# Mutations in a minibinder against a type I restriction modification specificity protein

The target was a type I restriction modification DNA specificity domain-containing protein from Eubacteriales.

Target sequence: MFGDPFNDEKGYGIKKLGEVTEVNPKKSEIKELDKDLIVSFVPMDRVSEKGEFAPELSKPISEVYNGFTYFKDNDVLFAKITPCMENGKGAIAINLSNGIGFGSTEFHVLRPIKDNSNPYWIYHLTTLIEFRRLAERKMTGSAGQKRVPTDFLNNVEVVIPPIELQNQFADFAKQVDKLKFILHLV

Starting binder sequence: MSEEEKRKIRLAEFAIELLELRMLAVFGGGEEFVDEVLEEGRKVLTEEDMEELEKIKKKLRKIAKKQ

Backbone model:
Amino acid sequence: MFGDPFNDEKGYGIKKLGEVTEVNPKKSEIKELDKDLIVSFVPMDRVSEKGEFAPELSKPISEVYNGFTYFKDNDVLFAKITPCMENGKGAIAINLSNGIGFGSTEFHVLRPIKDNSNPYWIYHLTTLIEFRRLAERKMTGSAGQKRVPTDFLNNVEVVIPPIELQNQFADFAKQVDKLKFILHLV
Amino acid sequence: MSEEEKRKIRLAEFAIELLELRMLAVFGGGEEFVDEVLEEGRKVLTEEDMEELEKIKKKLRKIAKKQ
Repeated sequence: MFGDPFNDEKGYGIKKLGEVTEVNPKKSEIKELDKDLIVSFVPMDRVSEKGEFAPELSKPISEVYNGFTYFKDNDVLFAKITPCMENGKGAIAINLSNGIGFGSTEFHVLRPIKDNSNPYWIYHLTTLIEFRRLAERKMTGSAGQKRVPTDFLNNVEVVIPPIELQNQFADFAKQVDKLKFILHLV
Repeated sequence: MSEEEKRKIRLAEFAIELLELRMLAVFGGGEEFVDEVLEEGRKVLTEEDMEELEKIKKKLRKIAKKQ
């Protein structure tokens, strides 16, 4: 018997993912910051198919504010375009310069809402094969340039376990993250 | 790539698989595959590395017994 994020066998309740996360937060929330503030710059090749995240590049806000996707520490990055989406590219953004990052326009951003969801739970939910298959069926666009729409992420209905269970899961996920660093060495 | 590095990669891969099973257990399934993952791990991992996987197994059992 496999667990299913779309079938509420445990009775936790089904919610829209956009009720427990903010999808694609607007960069206007940081428009008052010093434009010389150094932030992370994260192109797609700094995010792996196994959740690895390498925020090694930095730039002033003025160089990246326009033309790139905005995110902050603990936001979940979801690659929306084929074939990155199907291959599972995504990560939790962590260790950003001054807590702020900009990156590929092909990221969707899922920001956990405090006390409603945990970033480790949300990231790993998006890696489940049944989630990715559903996202693939909802992709739109021309062949070779299909993308998951923002509305899919806002409206997809998923089982949302109590935050305490999500936090217990996150503790295990952090232990596994310590082991993942070696995956990039190969 | 050294044999130690290969084993560390396998440990990480098994740990990721157990983590996925842990998530599925929250939804109400997946527990029956934990022993299979551990058996495959024993074929290629040290006893010390297997202790890490066993810790994950024990936590999976505790959570599977909640609601």

All structures here were computer-generated, and every effect on binding was predicted from them rather than measured.

## Ala15Leu

The first variant put leucine at Ala15, in the binder's first helix, where the methyl group rested against target Val176. The mutation was computed to be unfavorable. The variant could not be placed reliably on the target, so it is only an inference that leucine was too bulky here. The starting design remained the parent sequence.

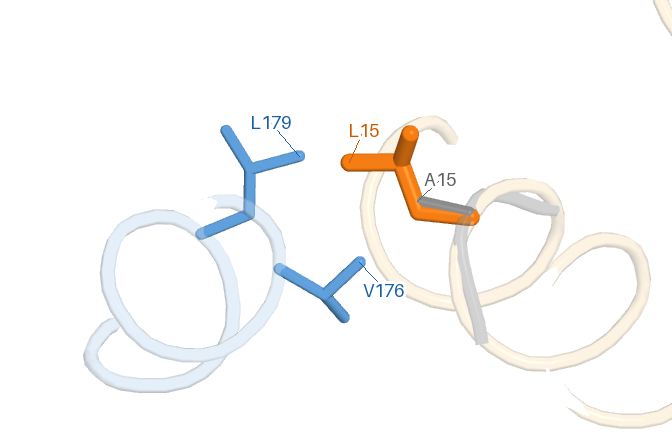
Ala15Leu overlaid on the parent's pose near target Val176 and Leu179, with the old side chain gray, the new one orange and target residues blue. Throughout, dashed lines are the polar contacts of just the one model drawn; the text follows the consensus of the predictions, so the two can differ.

## Glu5Leu and Glu20Met

Two first-helix glutamates became hydrophobic together: Glu5, which had no consistent partner, and Glu20, which touched target Leu128. The pair was predicted to be severely damaging, and no dependable binding mode emerged. Neither mutation could be blamed individually, and both were dropped.

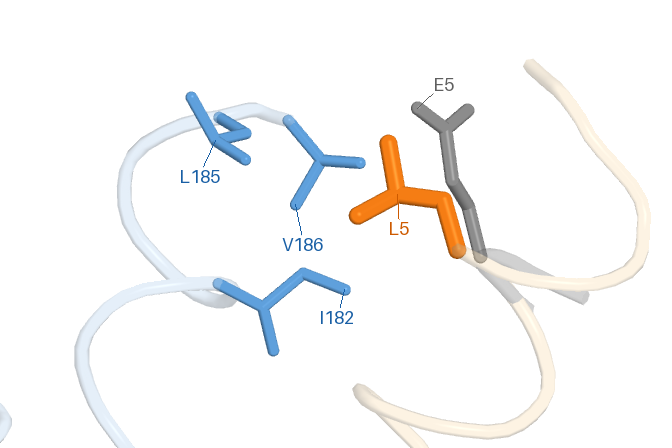
Glu5Leu superimposed on the parent's pose beside target Ile182, Leu185 and Val186.

## Met23Ala

Binder Met23 reached from the first helix in among target Trp121, His124, Leu125, Leu128 and Phe169. Cutting it back to alanine was computed to be strongly unfavorable. The binder no longer had a well-defined position, probably because a methyl group left this largely hydrophobic pocket empty.

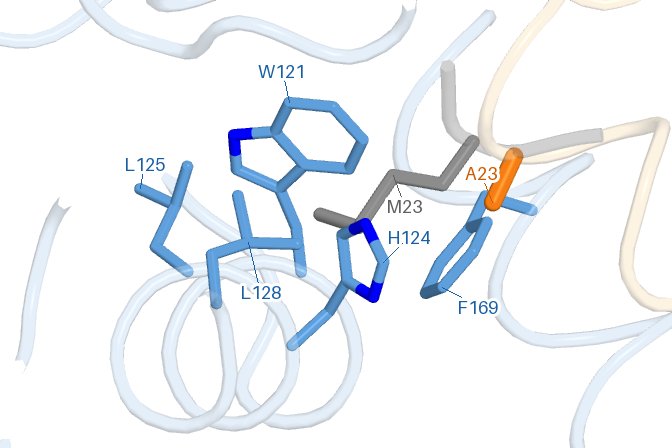
Met23Ala among target Trp121, His124, Leu125, Leu128 and Phe169.

## Phe27Asn

One turn along, asparagine replaced Phe27, whose ring lay against target Gly3, Asp4, Pro5, Trp121 and Val159. This was predicted to be very damaging, and the modelled placement became uncertain. A small polar amide presumably could not reproduce the ring's broad packing.

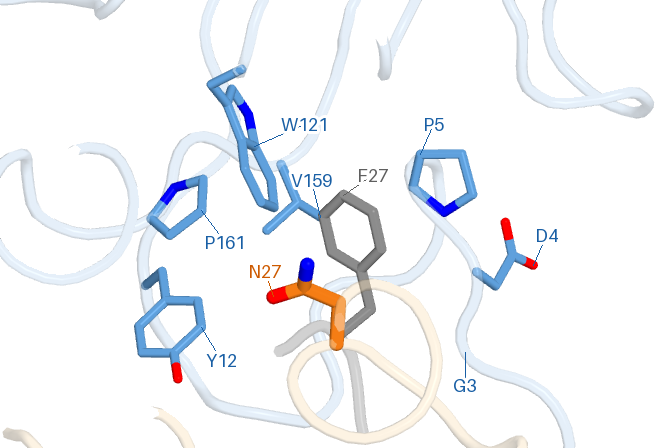
Phe27Asn laid onto the parent's pose, with target residues including Gly3, Pro5, Trp121 and Val159.

## Leu24Arg

Leu24, in the first helix, touched target Gly3 and Leu128 and was changed to arginine. The mutation was computed to be strongly favorable, and the variant became the parent sequence.

Arg24 gave up Leu128 but stayed against Gly3, hydrogen-bonded to its backbone and formed a salt bridge with target Glu130. Elsewhere, binder Lys8 picked up target Phe181, and binder Lys59 reached target Gln175. The likely advantage was that arginine could still pack through its aliphatic stem while its charged tip engaged polar groups that leucine could not use.

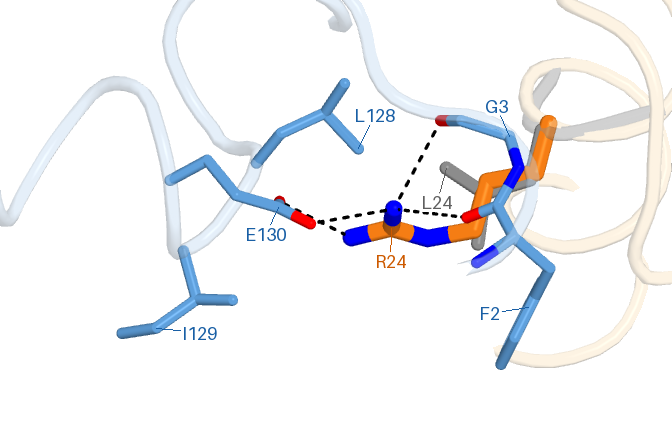
Leu24Arg beside target Phe2, Gly3, Leu128, Ile129 and Glu130.

## Phe27Leu

The next variant placed leucine at binder Phe27, between the target's Gly3–Pro5 loop, Trp121 and Val159. It was predicted to be highly damaging. Leucine kept most of these neighbors but lost Asp4, while binder Lys8 shifted from target Phe181 to Leu183 and binder Lys59 left target Phe172. Hydrophobicity alone seemed insufficient at a site that suited a flat ring.

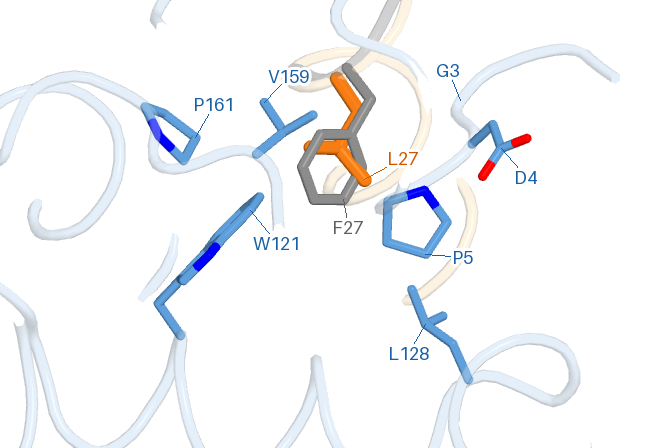
Phe27Leu with target neighbors including Gly3, Asp4, Pro5, Trp121 and Val159.

## Leu11His

Histidine was substituted for Leu11, which leaned from the first helix onto target Leu179. The change was computed to be markedly unfavorable. His11 met target Leu183 instead, and binder Ala15 and Ile16 lost their respective contacts with target Val176 and Lys180. The more polar ring may have fitted this aliphatic surface poorly and disturbed the packing along the helix.

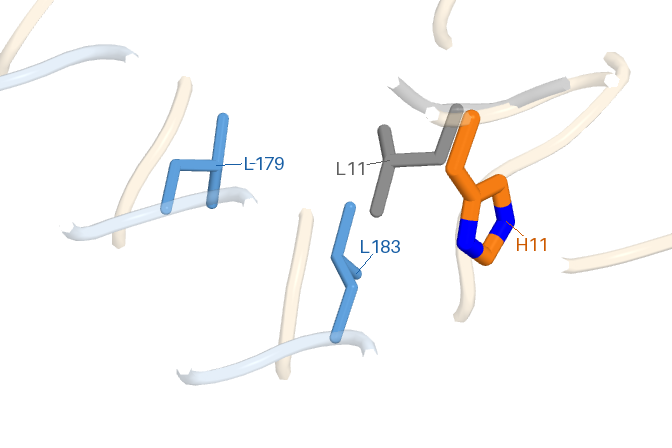
Leu11His next to target Leu179 and Leu183.

## Lys8Thr

Lys8, early in the binder's first helix, touched target Phe181 in the parent sequence. Threonine here was predicted to be severely damaging. It found no lasting partner, and binder Ala15 and Lys59 lost their packing against target Val176 and Gln175, respectively. Shorter reach and the poor helix propensity of a β-branched residue could both have contributed.

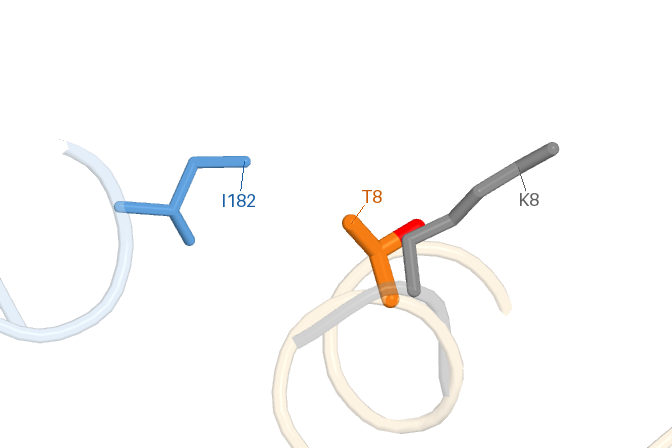
Lys8Thr near target Ile182, with the parent binder laid onto the variant's pose.

## Phe27Trp

Binder Phe27, against the target's N-terminal loop, Trp121 and Val159, was enlarged to tryptophan. The result was computed to be unfavorable. The indole retained the old partners, added target Leu125 and Leu128, and hydrogen-bonded to the Val159 backbone. However, binder Leu11 lost target Leu179 and binder Ile63 lost target Gln168, suggesting that accommodating the larger ring cost packing elsewhere.

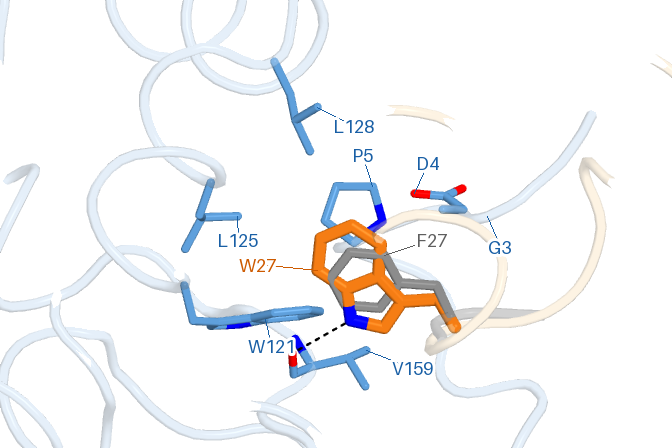
Phe27Trp among target Gly3, Asp4, Pro5, Trp121, Leu125, Leu128 and Val159.

## Leu21Gln and Met23Lys

This variant combined glutamine at Leu21, a first-helix residue without a regular target contact, with lysine at Met23, in the pocket around target Trp121 and Leu125. Together they were predicted to be strongly damaging, and no reliable complex was obtained. Burying a charge in the pocket was a plausible cause, although the pair did not separate that from the loss of Leu21.

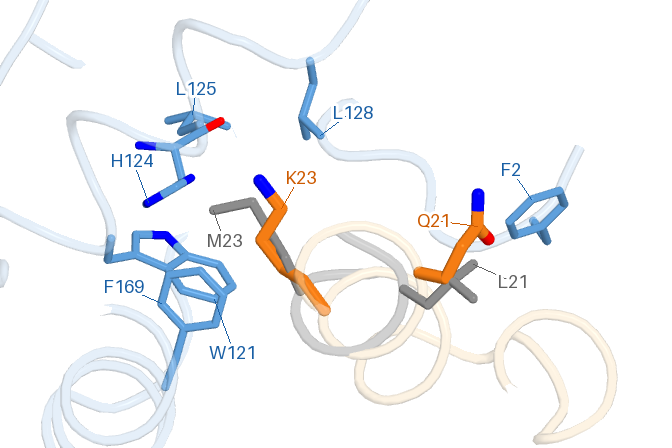
Leu21Gln and Met23Lys overlaid on the parent's pose, with target Phe2, Trp121, His124, Leu125, Leu128 and Phe169.

## Ile56Leu and Lys59Met

In the binder's third helix, Ile56 became leucine and Lys59 became methionine. Ile56 had only grazed target Val176 and Leu179, while Lys59 lay against Phe172 and Gln175 and hydrogen-bonded to the latter. The combination was predicted to be advantageous and joined Arg24 in the parent sequence.

Leu56 settled against target Phe172 and Val176, and Met59 lay along Asp171, Phe172 and Gln175 without the hydrogen bond. Binder Glu5 gained target Phe181, while binder Ile63 lost target Gln168. Better nonpolar coverage of Phe172 may explain the gain, but the credit belonged to the pair.

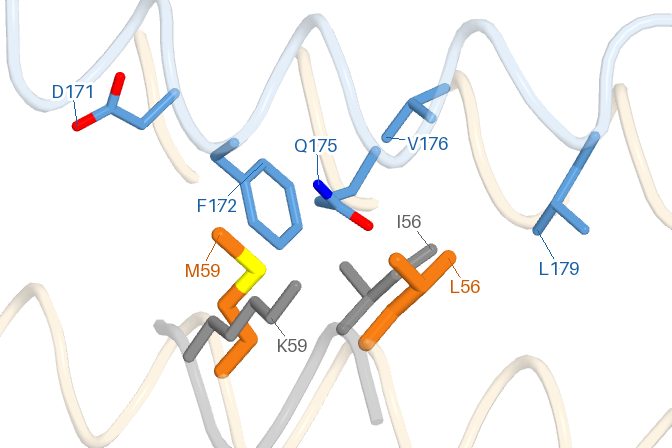
Ile56Leu and Lys59Met facing target Asp171, Phe172, Gln175, Val176 and Leu179.

## Met23Lys

Lysine was then tried alone at binder Met23, which still contacted target Trp121, His124, Leu125, Leu128 and Phe169. It was computed to be unfavorable. Lys23 hydrogen-bonded to target Thr127 but lost Trp121 and Leu125, as though its charged end had turned away from the hydrophobic pocket. Because the parent sequence had changed, the heavier penalty of the earlier pair could not be assigned to Leu21Gln.

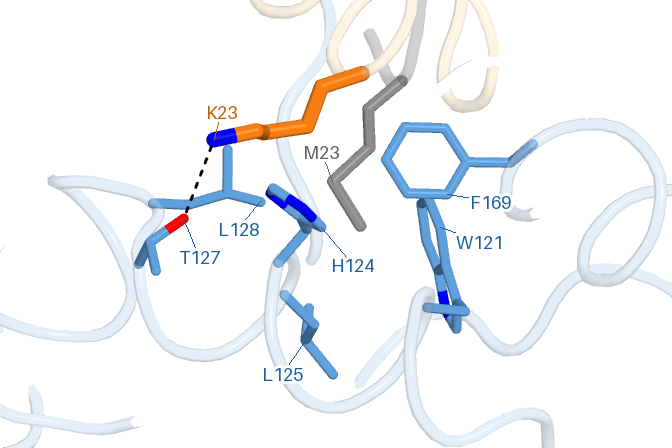
Met23Lys with target Trp121, His124, Leu125, Thr127, Leu128 and Phe169.

## Val26Tyr and Leu56Ile

Tyrosine replaced Val26 in the first helix, and Leu56 reverted to isoleucine. Val26 had nestled against target Trp121, Pro161 and Leu165, with a backbone hydrogen bond to Tyr12, while Leu56 touched target Phe172 and Val176. This pairing was predicted to be very damaging.

Tyr26 reached Phe169 and hydrogen-bonded to the Leu165 backbone, but lost Pro161 and Tyr12. Ile56 merely brushed target Leu179. Crowding at position 26, looser packing at 56, or both could have been responsible.

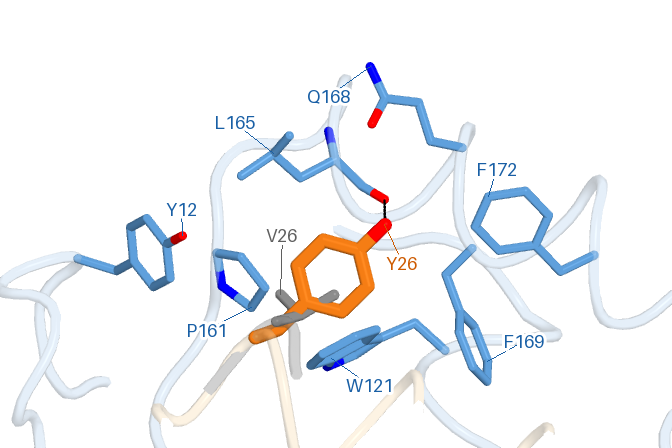
Val26Tyr among target residues including Tyr12, Trp121, Pro161, Leu165 and Phe169.

## Leu19Asn

Leu19, on the binder's first helix, sat among target His124, Phe169, Phe172, Ala173 and Val176. Exchanging it for asparagine was computed to be highly unfavorable. Asn19 lost both phenylalanines, and binder Ile16 came away from target Lys180. Though similar in size to leucine, the amide probably paid for burial without gaining a hydrogen-bond partner.

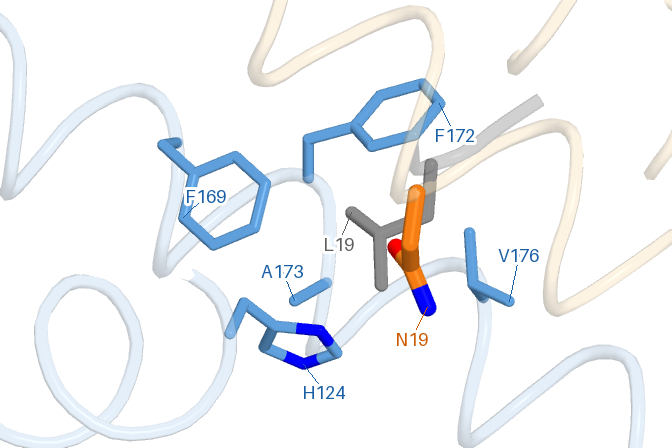
Leu19Asn surrounded by target His124, Phe169, Phe172, Ala173 and Val176.

## Phe27Tyr

Tyrosine added a hydroxyl to binder Phe27, the ring beside target Gly3, Asp4, Pro5, Trp121 and Val159. The mutation was predicted to be tolerated, with essentially no change, and the parent sequence kept phenylalanine. Tyr27 preserved all those contacts and also touched target Pro161, consistent with the six-membered ring being what mattered.

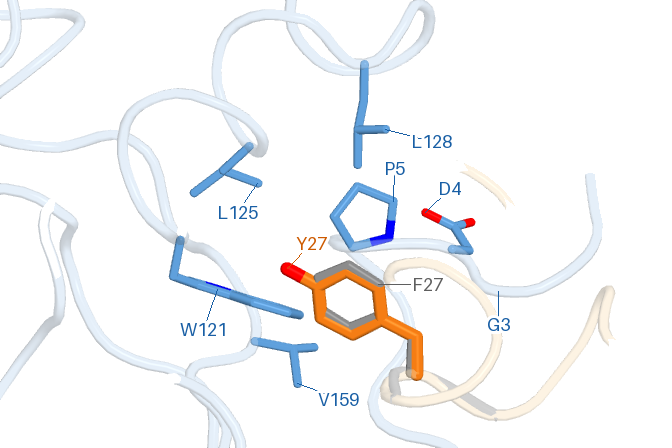
Phe27Tyr with target neighbors including Gly3, Asp4, Pro5, Trp121 and Val159.

## Arg22Ala

Arg22, in the first helix, lay against target Phe169 and Phe172 and was shortened to alanine. This was computed to be favorable and was carried forward. Ala22 still touched both rings, so the long charged side chain may have been a burden on this aromatic surface. Contacts also shifted elsewhere: binder Glu5 moved from target Phe181 to Val186, binder Lys8 and Ala12 gained target Ile182 and Leu183, respectively, and binder Glu20 left target Leu128.

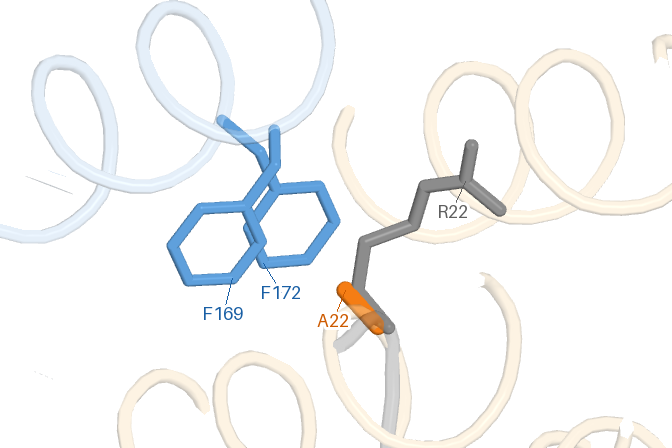
Arg22Ala against target Phe169 and Phe172.

## Arg22Ala, Leu24Arg, Ile56Leu and Lys59Met together

The best design overall carried these four mutations, which together were predicted to be strongly advantageous over the start, with a confidently modelled interface.

Final binder sequence: MSEEEKRKIRLAEFAIELLELAMRAVFGGGEEFVDEVLEEGRKVLTEEDMEELEKLKKMLRKIAKKQ

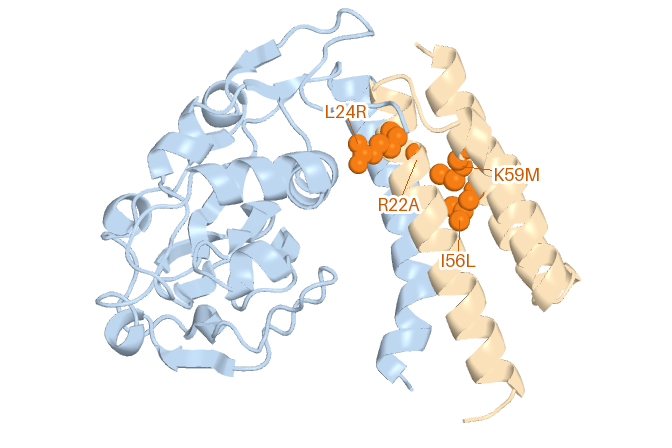
The final complex, with the target pale blue, the binder pale orange and side chains that differ from the start as orange spheres.

## What the predictions favored

The predictions favored a mostly hydrophobic first-helix face with closely matched side chains. Leu19 lay against target Phe169 and Phe172, Met23 filled the pocket at target Trp121 and Leu125, and phenylalanine or tyrosine at 27 covered the target's N-terminal loop. Alanine was preferred to the larger residues tried at 15 and 22, while Lys8 and Leu11 were worth keeping along the target's C-terminal helix.

Charge suited binder position 24, where arginine met target Glu130 and the Gly3 backbone. Around target Phe172, nonpolar side chains were favored, including Leu56 and Met59 as a pair from the third helix.

The predictions argued against polar replacements at binder positions 11, 19 and 23, shortening Lys8 or Met23, and giving position 27 a nonaromatic residue or the larger tryptophan. New hydrogen bonds did not rescue variants that gave up established packing.